Interviewer: What is the target, and where does the antibody sit on it?

Designer: It is a DUF465 domain-containing protein from Pseudomonas, possibly just one domain of it. The antibody Fv faces a helical surface rich in glutamates, with some basic and nonpolar residues among them.

Interviewer: The target sequence is: MVAEHNLHKDFPDKVQKFEELRQNNPEFAKLIEQYDALDQEILEIEGMVENSGDEELNRCRRERVVIKDKIARELQGS

The starting heavy chain (HC) and light chain (LC), each numbered sequentially, are: VH: QITLKESGPTLVKPTQTLTLTCTVSGFYVEYYYVNWIRQPPGKALEWLGVIDNKGNKDYNAAFMSRLTITKDNSKNQVVLTMNNMDPVDTATYYCARRPRRYPYTPFSYWGQGTLVTVSS VL: DIQMTQSPSSLSASVGDRVTITCKASQDIDDYLAWYQQKPGKAPKLLIYDASTLETGVPDRFSGSGYGTDFTFTISSLQPEDIATYFCQQYDDYPRTFGQGTKLEIK

Predicted structure:
Amino acid sequence: MVAEHNLHKDFPDKVQKFEELRQNNPEFAKLIEQYDALDQEILEIEGMVENSGDEELNRCRRERVVIKDKIARELQGS
Amino acid sequence: QITLKESGPTLVKPTQTLTLTCTVSGFYVEYYYVNWIRQPPGKALEWLGVIDNKGNKDYNAAFMSRLTITKDNSKNQVVLTMNNMDPVDTATYYCARRPRRYPYTPFSYWGQGTLVTVSS
Amino acid sequence: DIQMTQSPSSLSASVGDRVTITCKASQDIDDYLAWYQQKPGKAPKLLIYDASTLETGVPDRFSGSGYGTDFTFTISSLQPEDIATYFCQQYDDYPRTFGQGTKLEIK
């Protein structure tokens, strides 16, 4: 999956824990699903020829950062 | 700024067909999915249905036999059509949008609603 | 369909009181539960989503908790402007379904 692949690049020393959490932690799996859906949404907005949704794009990008930070926290433990 | 506004007739006779139009701004209906929801006076909200970006329709089974939702991407509009109206269908009709395309999200943007009265 | 049962159907309280409303789902909906405020003649306003997360701009006297089937909505110190009907909504499955509402009045 595209979003999953990019997250592995962002956390290269945590790939094993990433896989463990995704399979065994439903809340972590929800975070990954949210990230992937949001990343796809951002790509579609960026691809629009007449983009009148700059505020929407900025909101989506901020939310992607927030979700990514939550994922990072879960990968660092506890 | 995201806005939604319902428009259409406010009085419909029994057996007639209701057509309501939701006009939106601040987003494109081809990328974000507008839902129709109604509220009979003094009663709970009822979700009617949604149309996605591929034209797939998901309707509440209680209404699906007489309900059609369509969209016009060029006008940024979503249209609700409900056949064979009955006085029990008297309600305020809302169009609403979820904040994200991710399905596990609530309705964060609502139109002001339009009261439709069904009486002879 | 997932049935959402709210309690109580109405309540009356004084300014400053703690108000609690409950919502029960007929099946496990994880935390896919929202709370709305609706004033007469107005569209619903989202207050809380994912059972406990405050929507932007919502005062922190509003809170929510729960997971699975049993959910609680609380106003920690009731204000005059909180007169409204409050209701829950599940978004775990289609059709999306709503509680019947709790009409809140001030004595």
């Amino acid at each position: 999956m595209v979003a999953e692949h990019n997250l592995h690049k962002d956390f290269p020393d945590k790939v094993q824990k990433f896989e463990e959490l995704r399979q065994n932690n439903p809340e972590f799996a929800k975070l990954i699903e949210q990230y992937d859906a949001l990343d796809q949404e951002i790509l579609e907005i960026e691809g629009m020829v007449e983009n009148s949704g700059d505020e929407e794009l900025n909101r989506c990008r901020r939310e992607r950062v927030v979700i990514k930070d939550k994922i990072a926290r879960e990968l660092q433990g506890s | 700024q995201i806005t939604l506004k319902e428009s259409g007739p406010t009085l419909v006779k029994p057996t007639q067909t209701l057509t309501l139009t939701c006009t939106v701004s601040g987003f494109y209906v081809e990328y974000y999915y507008v839902n129709w929801i109604r509220q009979p006076p003094g009663k709970a909200l009822e979700w009617l249905g949604v149309i996605d970006n591929k034209g797939n329709k998901d309707y509440n089974a209680a209404f699906m036999s007489r309900l059609t939702i369509t969209k016009d991407n060029s006008k940024n509009q979503v249209v609700l059509t409900m056949n064979n109206m009955d006085p029990v269908d008297t309600a305020t009709y809302y169009c609403a949008r979820r904040p994200r395309r991710y399905p596990y999200t609530p309705f964060s943007y609502w139109g002001q609603g339009t009261l439709v009265t069904v009486s002879s | 369909d997932i049935q959402m049962t709210q309690s109580p159907s109405s309540l009356s309280a004084s300014v400053g009181d703690r108000v609690t409303i409950t919502c029960k789902a007929s099946q496990d909906i994880d935390d896919y539960l929202a709370w709305y405020q609706q004033k007469p003649g107005k569209a619903p306003k989202l207050l809380i989503y994912d059972a406990s997360t405050l929507e932007t701009g919502v005062p922190d006297r509003f809170s929510g908790s729960g997971y699975g089937t049993d959910f609680t909505f609380t106003i920690s110190s009731l204000q005059p402007e909180d007169i409204a009907t409050y209701f829950c909504q599940q978004y775990d499955d289609y059709p999306r379904t709503f509680g019947q509402g709790t009409k809140l009045e001030i004595k």

How are the edits judged?

Designer: Every structure and outcome is computed from a predicted interface, and none is measured. Each step edits the incumbent, the best design so far, and is compared with it.

Interviewer: The first step makes two HC edits, Y to R at position 28 and Y to L at position 102. What happens?

Designer: Predicted affinity falls, so the starting design stays. HC Y28 lies against target M48 and hydrogen-bonds to S52, while HC Y102 covers target E33, Q34 and A37. The variant cannot be placed reliably, so its contacts are unknown.

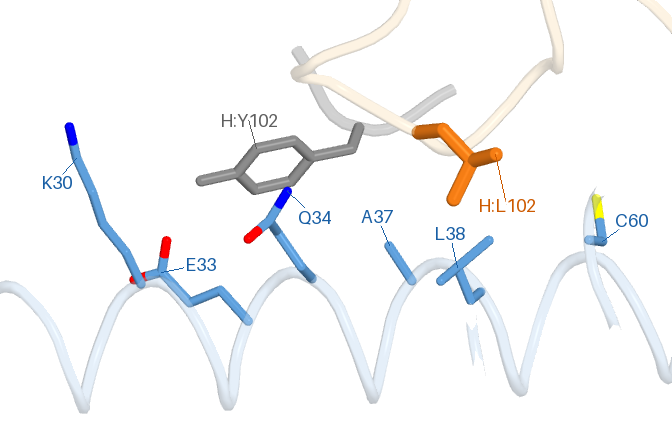
HC Y to L at position 102, with the old side chain gray, the new one orange, and target residues including Q34 and A37 blue. The close-ups each come from a single predicted structure, whose polar contacts are dashed; some don't hold up in repeat predictions, and the text doesn't count them.

Interviewer: What about HC Y to D at position 32, P to K at 99 and R to H at 101?

Designer: That comes out behind in the prediction, with no dependable pose. In the incumbent, HC Y32 hydrogen-bonds to target E41 and E56, and HC R101 pairs with target E44. An aspartate among those acids may be repelled, though no edit is isolated.

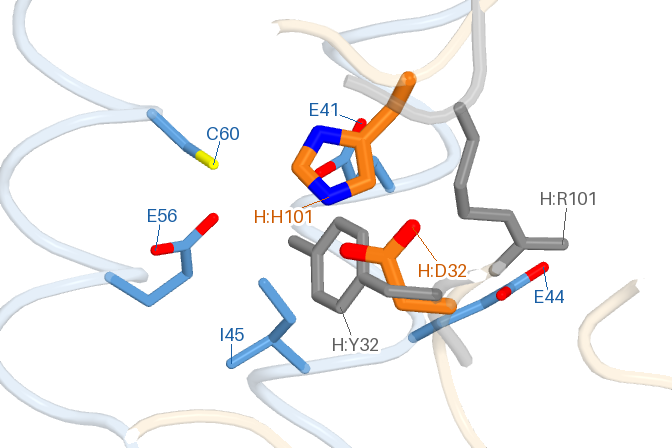
HC R to H at position 101 and Y to D at 32, overlaid on the earlier pose near target E41, E44 and E56.

Interviewer: And HC R to F at position 100 and Y to W at 104, with LC Y to D at 32?

Designer: Predicted affinity rises, and all three enter the incumbent. HC R100 has salt bridges to target E41, E56 and E63 but sits near the positive R59. Phenylalanine instead nestles against target L38, R59, C60 and E63. HC W104 spreads across target K30, E33 and Q34, where tyrosine only grazes E33, and LC D32 turns a packing contact with target K30 into a salt bridge. Broad rings seem to suit this surface, but the pose also shifts and the credit is shared.

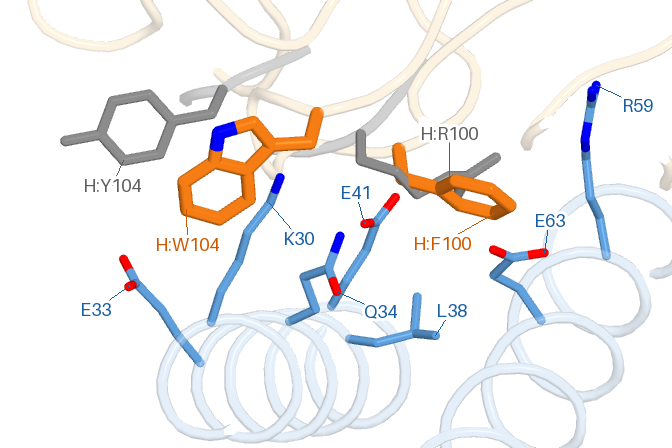
HC R to F at position 100 and Y to W at 104, with target K30, Q34, L38 and R59.

Interviewer: How do HC F to L at position 107 and S to L at 108 fare?

Designer: The variant is predicted to bind more tightly, and both edits carry forward. HC L108 rests against target R59, which serine hardly reaches, while HC position 107 makes no consistent contact either way. Covering the arginine's hydrocarbon stem may outweigh the losses, which include a hydrogen bond from HC Y109 to target R59.

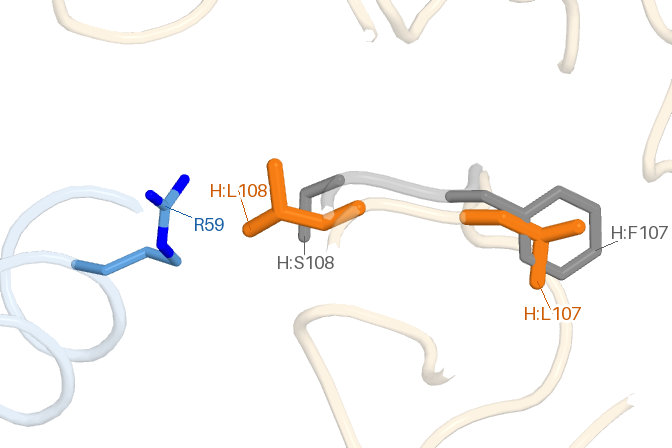
HC S to L at position 108 and F to L at 107, with target R59.

Interviewer: What follows from HC R to G at position 101 and LC D to Y at 32?

Designer: Predicted affinity falls sharply. Glycine offers a backbone hydrogen bond to target E41 but gives up the salt bridge to E44. LC Y32 touches target K30 without pairing with its charge, and HC Y32 loses hold of target E41. The missing charge pairs plausibly contribute.

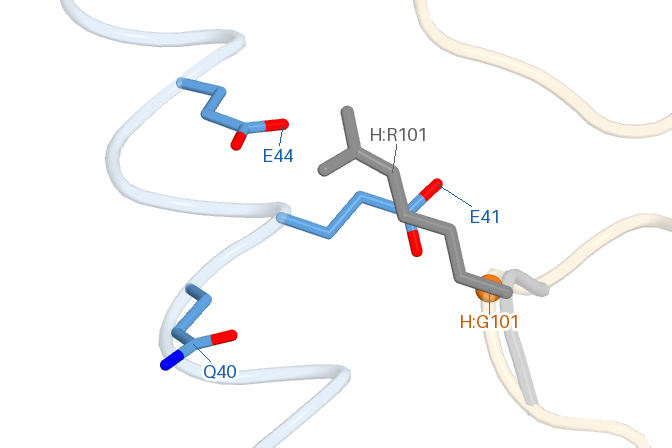
HC R to G at position 101, with target Q40, E41 and E44.

Interviewer: And HC R to N at position 101 with LC D to R at 30?

Designer: The prediction is about level, so the incumbent stays. HC N101 makes a backbone hydrogen bond to target E41 but loses the E44 bridge. LC R30 replaces an acid near target E27 with a salt bridge to it, although it approaches the positive K30. A gain and a loss may cancel.

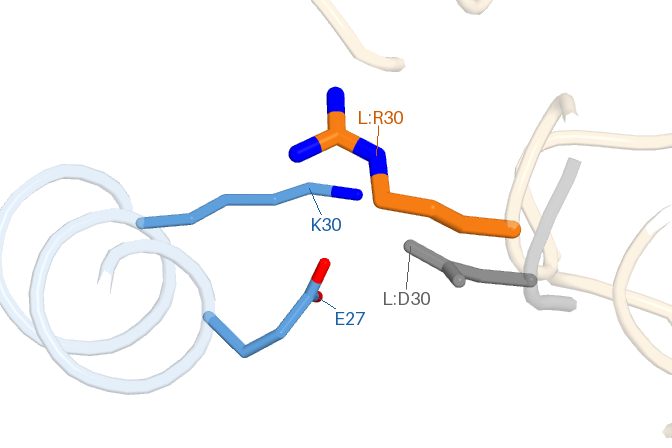
LC D to R at position 30, with target E27 and K30.

Interviewer: What about HC F to I at position 100 and W to I at 104?

Designer: By the model, this is far less likely to bind, and no trustworthy pose emerges. Smaller, branched side chains probably cannot cover the target patches around L38 and Q34 as the rings do.

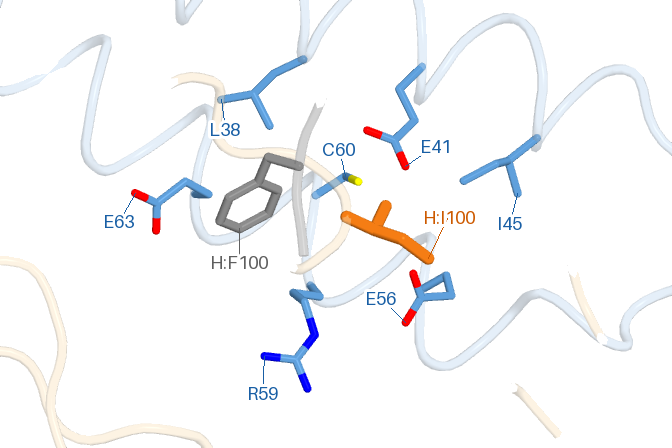
HC F to I at position 100, overlaid on the earlier pose near target L38, R59 and C60.

Interviewer: Then HC R to N at position 97 and W to S at 104?

Designer: It comes out far behind in the prediction, and its placement is uncertain. The edits remove the charge that pairs with target E56 and the ring that covers target K30, E33 and Q34. Either loss could matter.

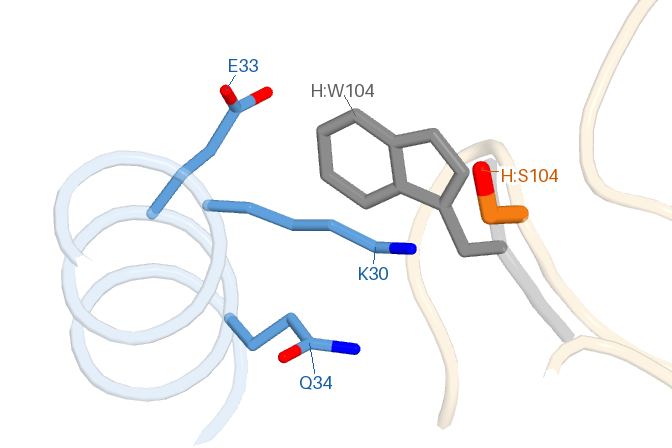
HC W to S at position 104, overlaid on the earlier pose near target K30, E33 and Q34.

Interviewer: How about HC F to R at position 100, R to P at 101 and W to I at 104?

Designer: Predicted affinity drops steeply, with no reliable structure to inspect. Both rings and the partner for target E44 disappear together, and proline may also distort the loop.

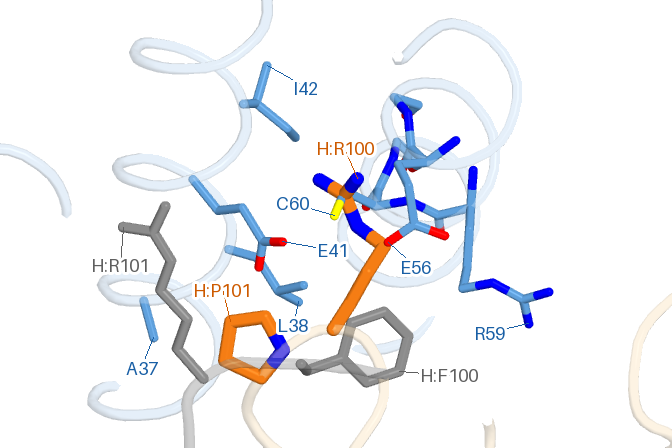
HC F to R at position 100 and R to P at 101, overlaid on the earlier pose near target L38, E41 and R59.

Interviewer: What do HC R to H at position 101 and LC Y to K at 49 do?

Designer: The variant is predicted to bind much more weakly. Histidine, usually neutral, contacts target E41 but loses the E44 bridge. LC K49 exchanges a hydrogen bond with target E63 for a salt bridge, while LC D31 loses its bridge to target K70. The new pairing apparently fails to compensate.

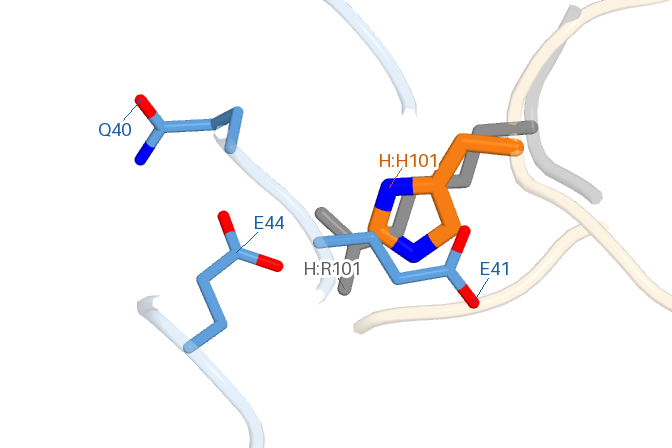
HC R to H at position 101, with target Q40, E41 and E44.

Interviewer: And HC Y to V at position 102 with LC D to W at 32?

Designer: That lands far behind in the prediction. Valine keeps target Q34 and A37 but no longer reaches L38. LC W32 hydrogen-bonds to target E27 and leans on target L31 and Q34, at the cost of the K30 salt bridge. Shorter reach, lost charge or both may be responsible.

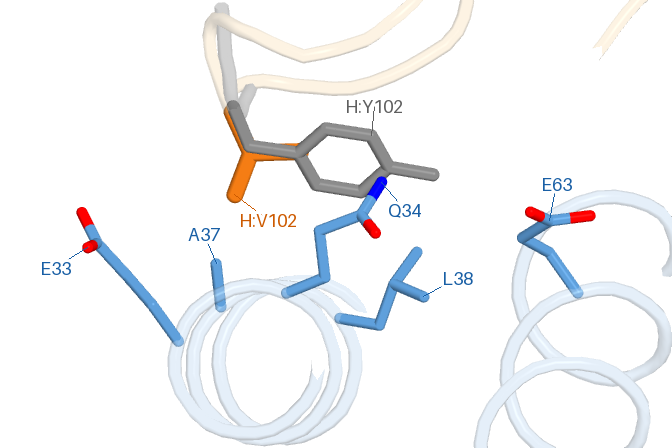
HC Y to V at position 102, with target Q34, A37 and L38.

Interviewer: What about HC R to H at position 98 and LC D to S at 30?

Designer: Predicted affinity rises sharply, and this becomes the incumbent. LC S30 just brushes target K30 and removes a negative charge beside target E27, which may relieve repulsion. HC position 98 has no persistent target contact before or after, so contacts cannot explain any part it plays.

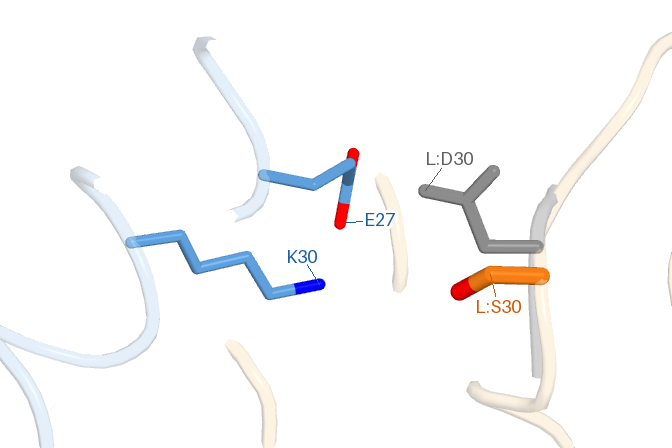
LC D to S at position 30, with target E27 and K30.

Interviewer: How do HC K to T at position 57 and R to I at 101 fare?

Designer: Binding is predicted to weaken. Isoleucine still lies against target E41 but cannot pair with E44. That seems the likelier cause, since neither residue at HC position 57 steadily touches the target.

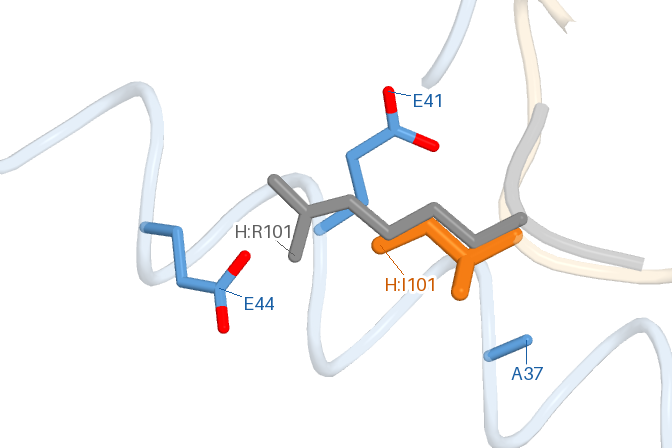
HC R to I at position 101, with target A37, E41 and E44.

Interviewer: And HC F to M at position 100, with LC D to W at 31 and Y to F at 49?

Designer: The model makes this less likely to bind. Methionine keeps phenylalanine's neighbours, and LC position 49 only skims target E63 in both designs. The clearest change is that LC W31 lies against target K70 where aspartate forms a salt bridge, which may explain the decline.

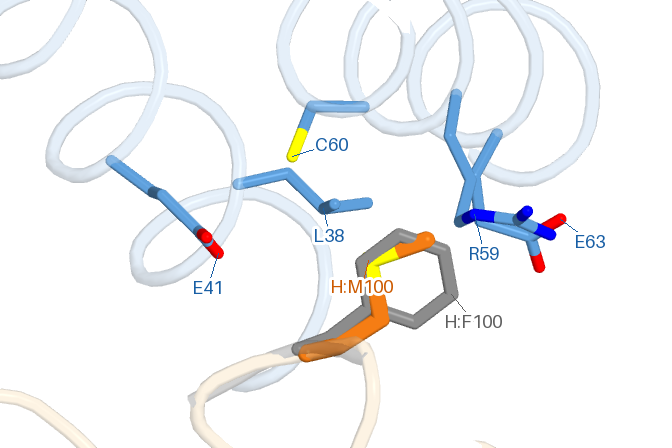
HC F to M at position 100, with target L38, R59, C60 and E63.

Interviewer: What about HC Y to K at position 31, F to R at 100 and W to R at 104?

Designer: Predicted affinity falls a long way, despite new salt bridges: HC K31 to target E44, HC R100 to target E41, E56 and E63, and HC R104 to target E27. The arginines sit near the target's positive R59 and K30, and the rings' packing on target L38 and Q34 is gone. HC Y102 also loses packing, and LC D32 its bridge to target K30. Added charge seems a poor substitute for fit.

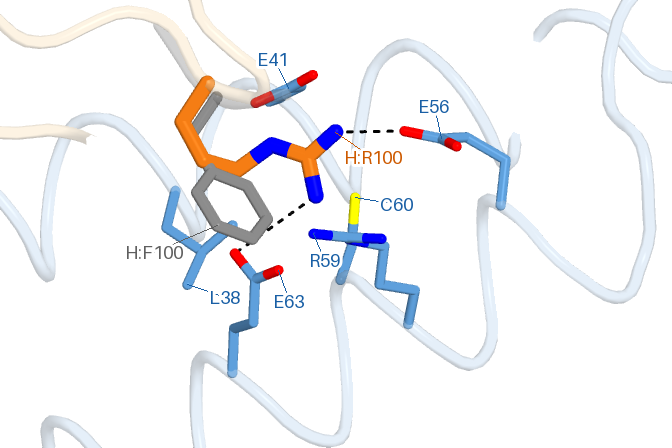
HC F to R at position 100, with target E41, E56, R59 and E63.

Interviewer: Which design is best overall?

Designer: The incumbent from step twelve, predicted to bind far more tightly than the start. It carries HC H98, F100, W104, L107 and L108, with LC S30 and D32: VH: QITLKESGPTLVKPTQTLTLTCTVSGFYVEYYYVNWIRQPPGKALEWLGVIDNKGNKDYNAAFMSRLTITKDNSKNQVVLTMNNMDPVDTATYYCARHPFRYPWTPLLYWGQGTLVTVSS VL: DIQMTQSPSSLSASVGDRVTITCKASQDISDDLAWYQQKPGKAPKLLIYDASTLETGVPDRFSGSGYGTDFTFTISSLQPEDIATYFCQQYDDYPRTFGQGTKLEIK

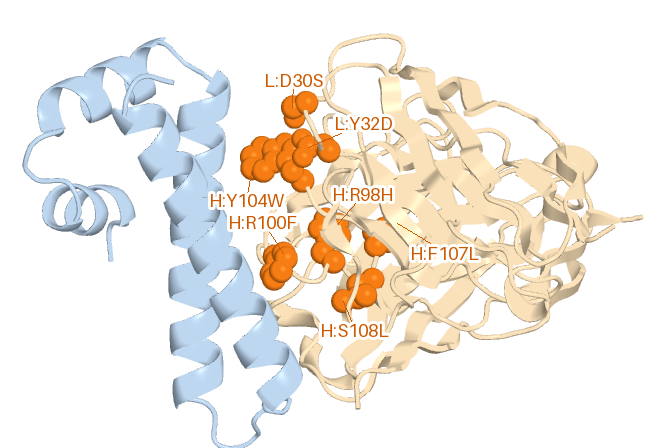
The final complex, with the target pale blue, the binder pale orange, and side chains that differ from the start as orange spheres.

Interviewer: So what does this target want from a binder?

Designer: The predictions favor large rings in the third HC loop: F100 against target L38 and C60, Y102 over target Q34, A37 and L38, and W104 across target K30, E33 and Q34. HC L108 adds nonpolar cover for target R59.

Around that core they favor matched charges, with HC R97 and R101 facing target E56 and E44, and LC D31 and D32 facing target K70 and K30. A small neutral residue appears to suit LC position 30, near target E27.

The edits come in groups, so these individual roles are inferences. Still, the predictions argue against shrinking the rings, dropping those salt bridges without compensation, or trading the rings for arginines simply because the surface is acidic.